# Changes to a minibinder against a DUF4390 domain-containing protein

Target, DUF4390 domain-containing protein: MRDGLLGLILFISHWLSPETGTARIGVEFLKDETQSYQFLCKFDIAWNRQLEQLVDAGIPLGFNILCFSDKSDSLQFTRTLLFDMVNFTYNFLDSNATSVNVSEKYKMVHLALRDFCKWKFSVSKDANLCRVEVTILPGMAKELNRVVDMSRVWGQQKIFYQFAPKEKLKVDSQRRSAKK

Starting binder: MKEIEKLIEKVSEEAEDDKLFLKVALMRFKIARKAHELGFSDEQTKEVLDELTKILIESGGNFDEDKIFDYVESQ

Predicted complex (target, then binder):
């Protein structure tokens, strides 16, 4: 009964062609701070069934995230999606040279992906150009001492998005005013 | 299963051990899912995974999914 319904759901998902799209990055203005503008970076990961199967199999899905401006603004970290087969939950880790931050646990991958695919970037108000880069990393399967080339499944190696912060602020402000 | 085999070939190097590794890893997920659906505790799930993973590896990837699920259901 429950197993049969879950099996049917998974069978139907397997039968449907995985959506193949091009992963993309976008930003939206979040707030005006004292010395900076804060933007929300959104990553359209182009999630597909093959990525899901590898993550469910315990292969880490990692990305290097690099955000910078034509001034001194810089943000770099690695974000890695993980599945724990014992408690059947997903989480992700953010790491840089000095720290590791762990997300909450999620019972479903789509819940994890909503938080996984966004982060904040603050940039000096005098910045004229910003760039956000996302690069997929190899999947390190520690239990079997193997490396999986995740880019073959994702279909890309690196993506980026460039924007002018002042231009983006103007466009986003006009959009909010028009709603009122 | 054809999609699973294609996935293995797509991400694997030519080594047979890499193909066995991925096949076992993909089956481990199905076992964990089944244990979770049956309401296993974390300890029960870990025990079943550890025991069946040994069997999966020893079989060289030649295993019967229905027999594996029958084993889980009998626990």

All structures and binding outcomes were computed by a prediction model, not measured.

## Leu26 to Phe and Arg33 to Lys

Changing binder Leu26 to Phe and Arg33 to Lys, both in helix 2, gave a large predicted gain and a new baseline. Position 26 still lay against target Gln53 and Ala57, and position 33 against target Phe88, while binder Ile4 gained contact with Gln53. The ring may have filled its site better, but this variant did not separate the changes.

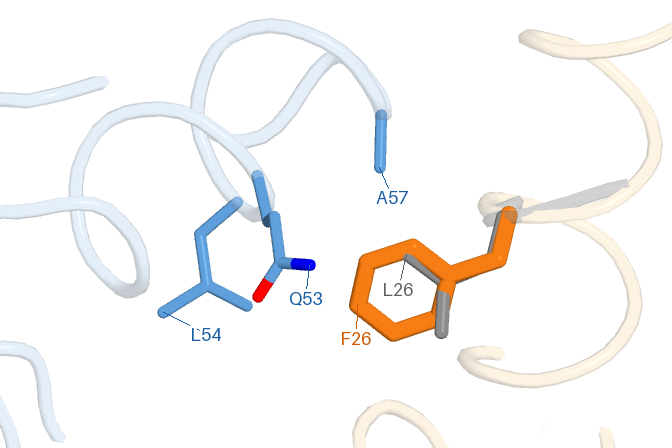
Leu26 to Phe by target Gln53, Leu54 and Ala57, with the old binder overlaid on the new pose (old side chain gray, new orange, target blue). Only one of the repeated predictions is pictured each time, with dashes for its possible hydrogen bonds; the text counts only contacts that most of the models share.

## Val11 to Ala, Phe26 to Leu and Leu49 to Ser

This variant came out far behind in the prediction. All three changes shrank side chains that had touched the target: Val11 at Val148, Phe26 at Gln53 and Ala57, and Leu49 at Met85. No reliable pose emerged, so the loss could not be traced to particular contacts.

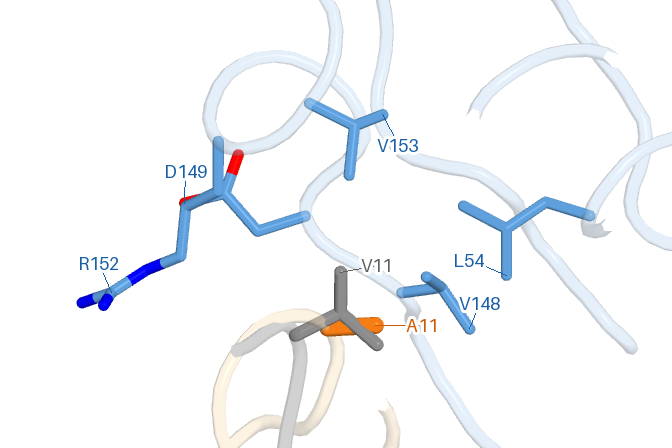
Val11 to Ala, overlaid on the earlier pose, near target Leu54, Val148 and Val153.

## Lys33 to Leu

Lys33 to Leu was predicted to be harmful. Leucine still met target Phe88, but binder Ile4, Ala25 and Thr45 lost their respective contacts with target Gln53, Ala57 and Val86, suggesting a looser overall fit.

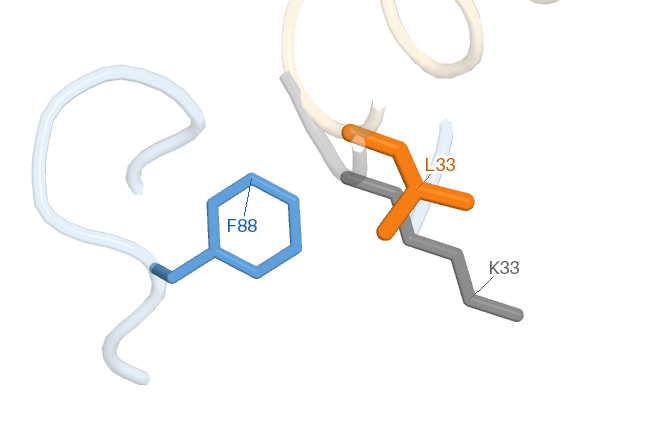
Lys33 to Leu beside target Phe88.

## Arg28 to Tyr

A large predicted loss followed the change of Arg28 to Tyr in helix 2. Tyrosine kept the contact with target Met85, but binder Ala32 parted from target Phe88, and binder Leu49 from Met85, despite gains elsewhere. This site may prefer a flexible, positive side chain to a rigid ring.

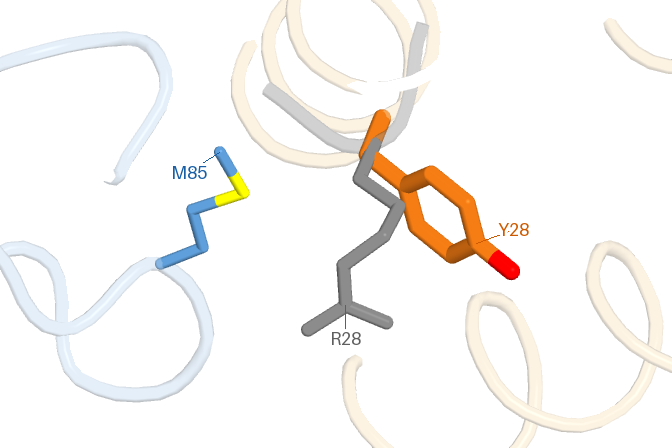
Arg28 to Tyr beside target Met85.

## Lys6 to Gln, Phe21 to Ala and Lys67 to Glu

Together these changes were predicted to be beneficial, and all entered the baseline. In helix 2, Ala21 kept phenylalanine's contacts with target Leu144 and Arg146 but gave up Ile59 and Ala141. Binder Leu20 reached target Leu144, binder Val11 reached target Leu54, and binder Lys10 gained a backbone hydrogen bond to target Arg152. Removing the ring may have let its neighbors settle, although positions 6 and 67, neither in steady contact, could have contributed through charge.

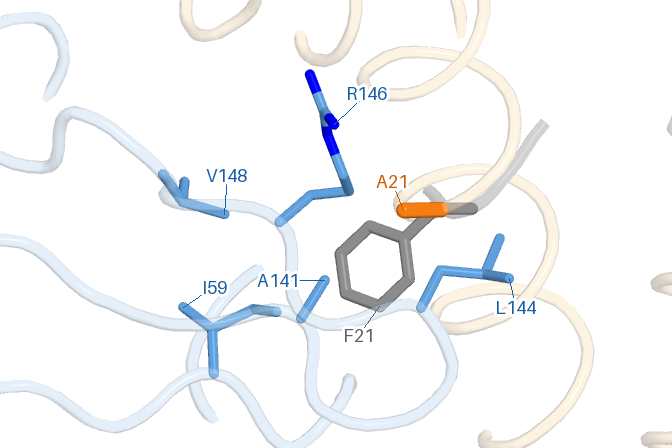
Phe21 to Ala among target Ile59, Ala141, Leu144 and Arg146.

## Phe29 to Tyr and Ala32 to Asn

This pair in helix 2 was predicted to be strongly deleterious. Tyr29 stayed on target Asp56 and Phe83, and Asn32 on target Met85, but both positions lost target Phe88. Added polarity or bulk may have disturbed this largely hydrophobic patch.

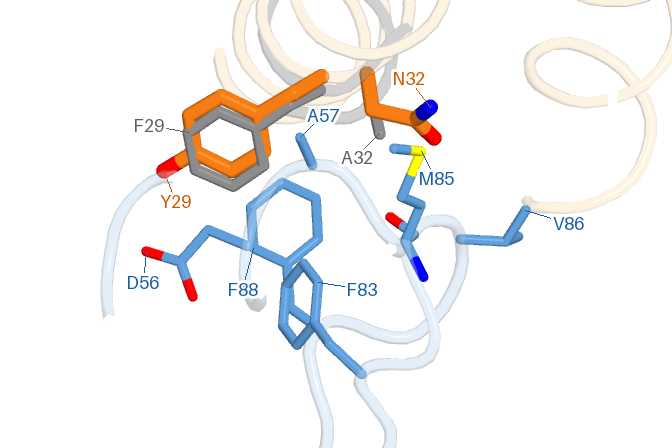
Phe29 to Tyr and Ala32 to Asn near target Asp56, Phe83, Met85 and Phe88.

## Phe29 to Tyr, Lys33 to Trp and Thr45 to Ile

The combination was predicted to be neutral and was not kept. Trp33 and Ile45 preserved the contacts with target Phe88 and Val86, respectively. Tyr29 again lost Phe88, this time without a net penalty. That cast suspicion on Asn32 in the preceding variant, unless the accompanying changes compensated here.

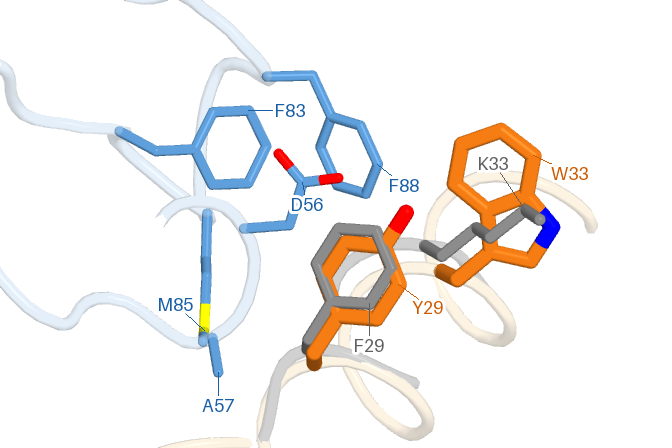
Phe29 to Tyr and Lys33 to Trp near target Asp56, Phe83 and Phe88.

## Glu3 to Ile, Ile4 to Met and Asp18 to His

The prediction put this variant level with the baseline, which was retained. Salt bridges from Glu3 to target Arg49 and from Asp18 to target Arg146 disappeared, although His18 still touched Arg146. Fuller contact between Met4 and target Gln53, and a new bridge from binder Asp17 to Arg146, may have offset the losses.

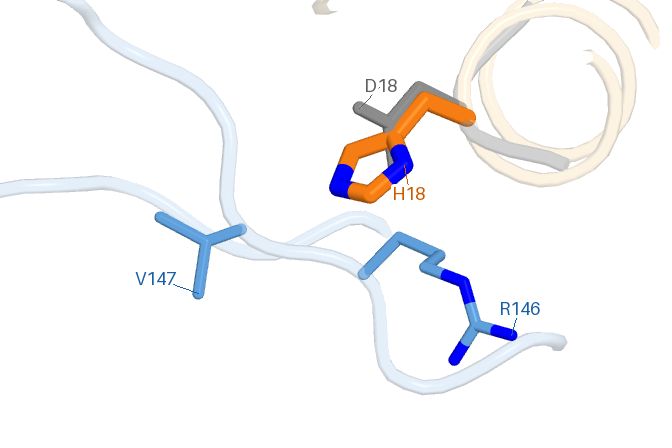
Asp18 to His beside target Arg146 and Val147.

## Lys10 to Tyr

Lys10 to Tyr, in helix 1, came out ahead in the prediction and was carried forward. Tyrosine gave up lysine's hydrogen bond to target Gln50 but kept the backbone hydrogen bond to target Arg152 and the contact with Val153. It also lay against Arg152 and bonded to that residue's backbone, while binder Glu13 formed a salt bridge with the same arginine. Aromatic rings pair well with arginine, and this cluster apparently outweighed lost contacts with target Leu54 and Val148.

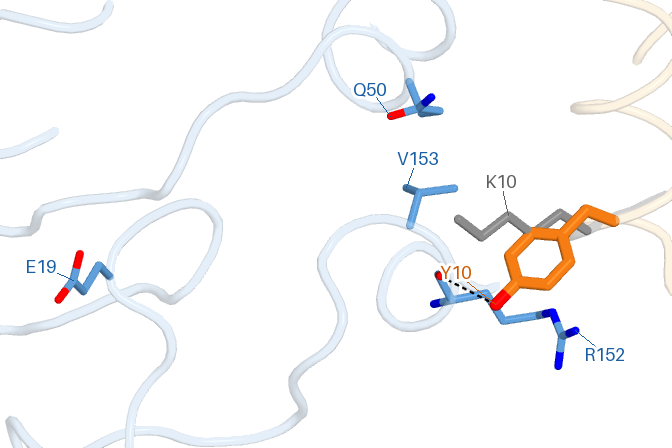
Lys10 to Tyr near target Gln50, Arg152 and Val153.

## Phe29 to Tyr and Lys46 to Phe

These two changes were predicted to be harmless but were not adopted. Tyr29 now held the same target partners as phenylalanine (Asp56, Phe83 and Phe88), and Phe46 in helix 3 touched target Val86 as lysine had. Neither found an additional partner.

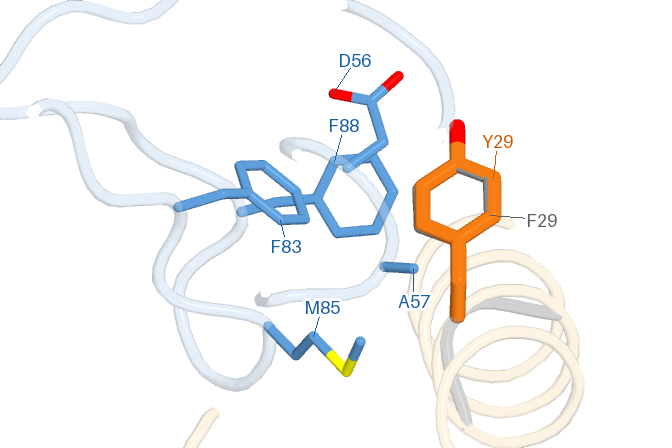
Phe29 to Tyr near target Asp56, Phe83 and Phe88, with the old binder overlaid on the new pose.

## Leu22 to Ala

Shortening Leu22 to Ala in helix 2 produced a large predicted loss. Leucine had rested on target Val148, whereas alanine only grazed target Leu144. Binder Glu3 also lost its salt bridge to target Arg49, and binder Tyr10 its bond to the backbone of target Arg152. Leucine's bulk may therefore have helped position helix 1.

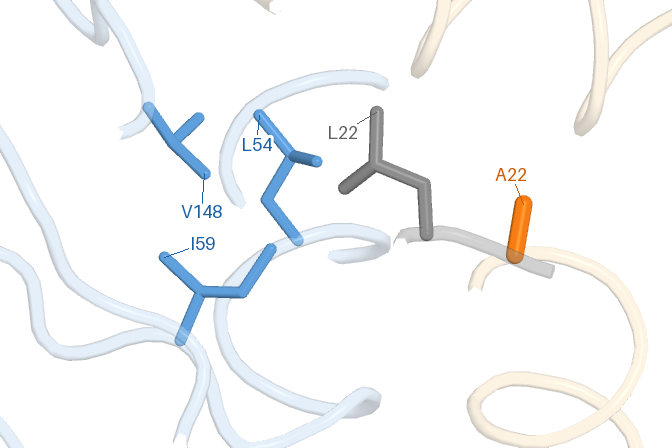
Leu22 to Ala near target Leu54, Ile59 and Val148.

## Asp17 to Thr and Ile57 to Phe

The pair was predicted to be very harmful. Thr17 in helix 2 left target Arg146 and only brushed Val147 and Val148, while Phe57 in helix 3 remained on target Leu144. The binder shifted, and its Tyr10 and Glu13 lost contacts with target Arg152. Either change could have been responsible.

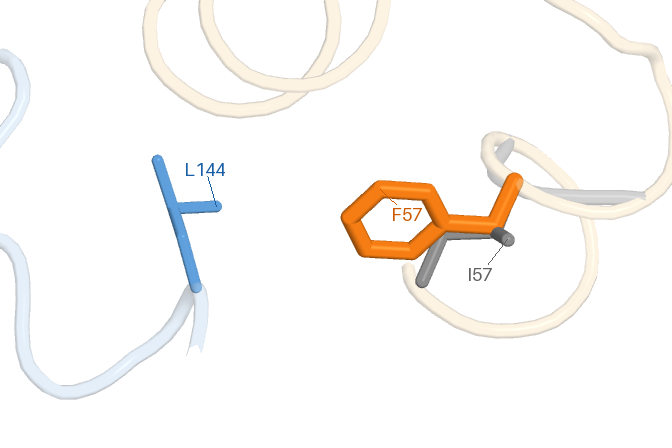
Ile57 to Phe beside target Leu144, with the old binder overlaid on the new pose.

## Asp42 to Glu

Asp42 to Glu, in helix 3, made no appreciable predicted difference, and the baseline stood. Both acids touched target Val86 and Asn87, suggesting room for the extra length.

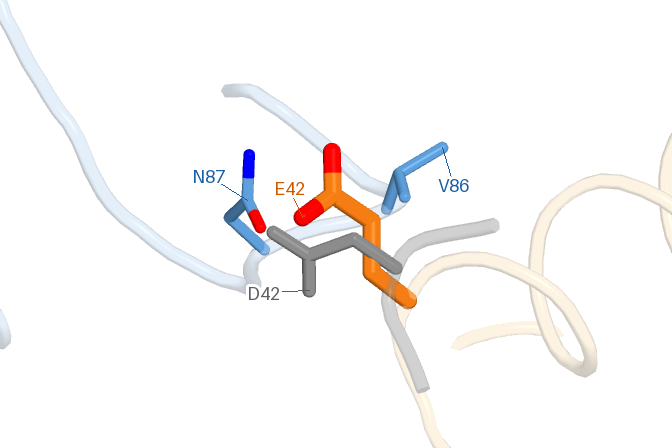
Asp42 to Glu beside target Val86 and Asn87.

## Phe26 to Leu

Returning Phe26 to Leu was predicted to be deleterious. The ring had covered target Gln53, Leu54 and Ala57, whereas leucine reached only Ala57. This isolated change supported a role for Phe26 in the first variant's gain, probably through its broader surface.

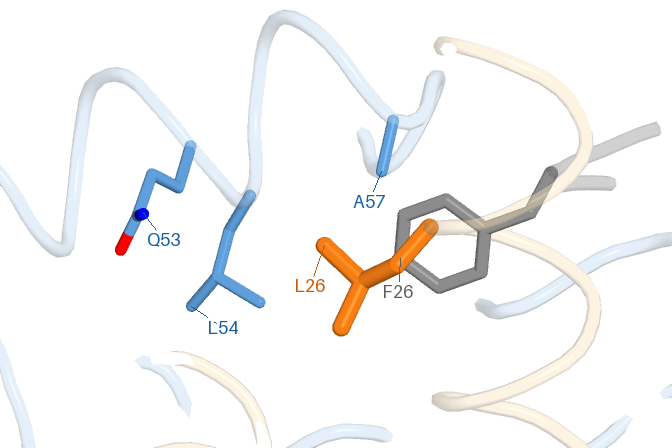
Phe26 to Leu by target Gln53, Leu54 and Ala57.

## Leu22 to Phe

With Leu22 changed to Phe, the binder came out behind in the prediction. The ring added target Ile59 and Leu144 to the existing Val148 contact. However, binder Asp17 and Ala21 lost target Arg146, and binder Leu20 lost Leu144. Given the alanine result, the site appeared to suit an intermediate size.

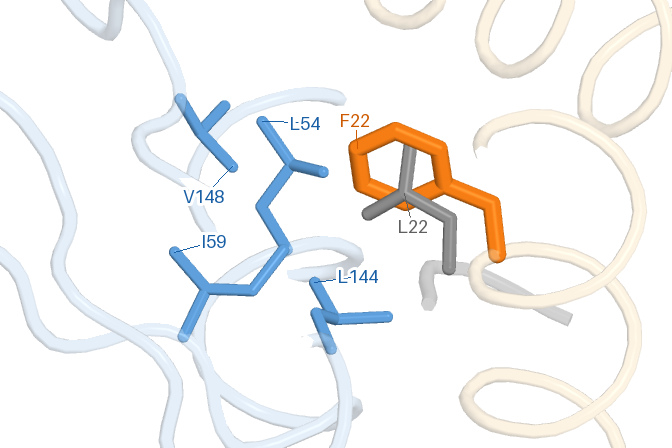
Leu22 to Phe among target Ile59, Leu144 and Val148.

## Val11 to Ile

Val11 to Ile, in helix 1, was predicted to be neutral and was set aside. Valine had only skimmed the target in this baseline, while isoleucine sat against target Leu54 and Val153. The added contact did not show up in the outcome.

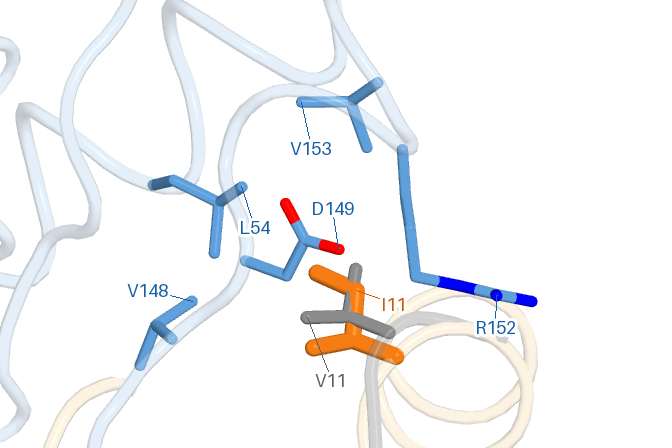
Val11 to Ile near target Leu54, Val148 and Val153.

## Ile57 to Met

Changing Ile57 to Met brought a predicted loss. Isoleucine had touched target Leu144, but methionine found no steady partner. Target Glu143 also lost its salt bridge with binder Arg28 and its contact with binder Thr53. The branched isoleucine may have steadied this target loop better than flexible methionine.

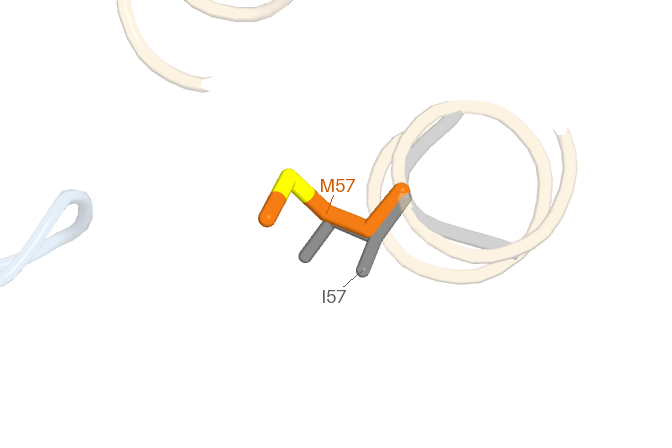
Ile57 to Met, with the old binder overlaid on the new pose and no target residue near enough to draw.

## The resulting design and the target's preferences

The best design was the baseline established by Lys10 to Tyr, which also carried Lys6 to Gln, Phe21 to Ala, Leu26 to Phe, Arg33 to Lys and Lys67 to Glu. It came out far ahead of the starting binder in the prediction, with a confidently modelled interface.

Final binder: MKEIEQLIEYVSEEAEDDKLALKVAFMRFKIAKKAHELGFSDEQTKEVLDELTKILIESGGNFDEDEIFDYVESQ

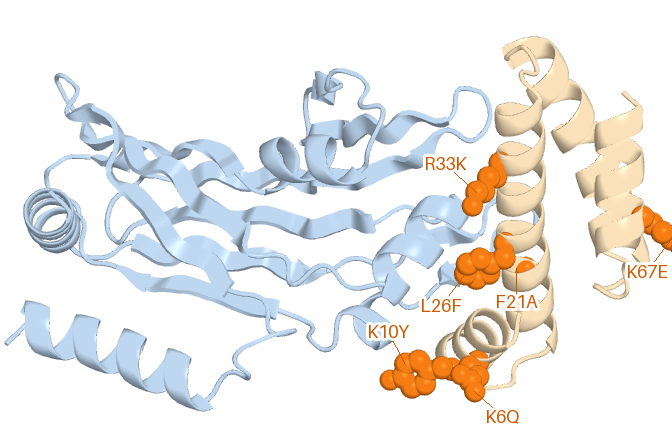
The final complex, with the target pale blue, the binder pale orange and side chains that differ from the start as orange spheres.

The predictions favored aromatic residues at two binder positions: Tyr10 against target Arg152, and Phe26 across target Gln53, Leu54 and Ala57. They also favored medium-sized, branched hydrophobic residues, with Leu22 on target Val148 and Ile57 on target Leu144. Binder Arg28 supplied both length to reach target Met85 and charge to pair with Glu143. On the target's Phe83 to Phe88 patch, the preferred arrangement appeared to be a ring at binder position 29 beside a small Ala32. Alanine at binder position 21 was favored only as part of a combination.

The predictions argued against shrinking or enlarging binder Leu22, and against leucine at 26 or 33, tyrosine at 28, methionine at 57 and probably asparagine at 32. Conservative changes at binder positions 11 and 42 were tolerated. Extra contacts at one residue did not ensure a predicted gain, particularly when its neighbors lost theirs.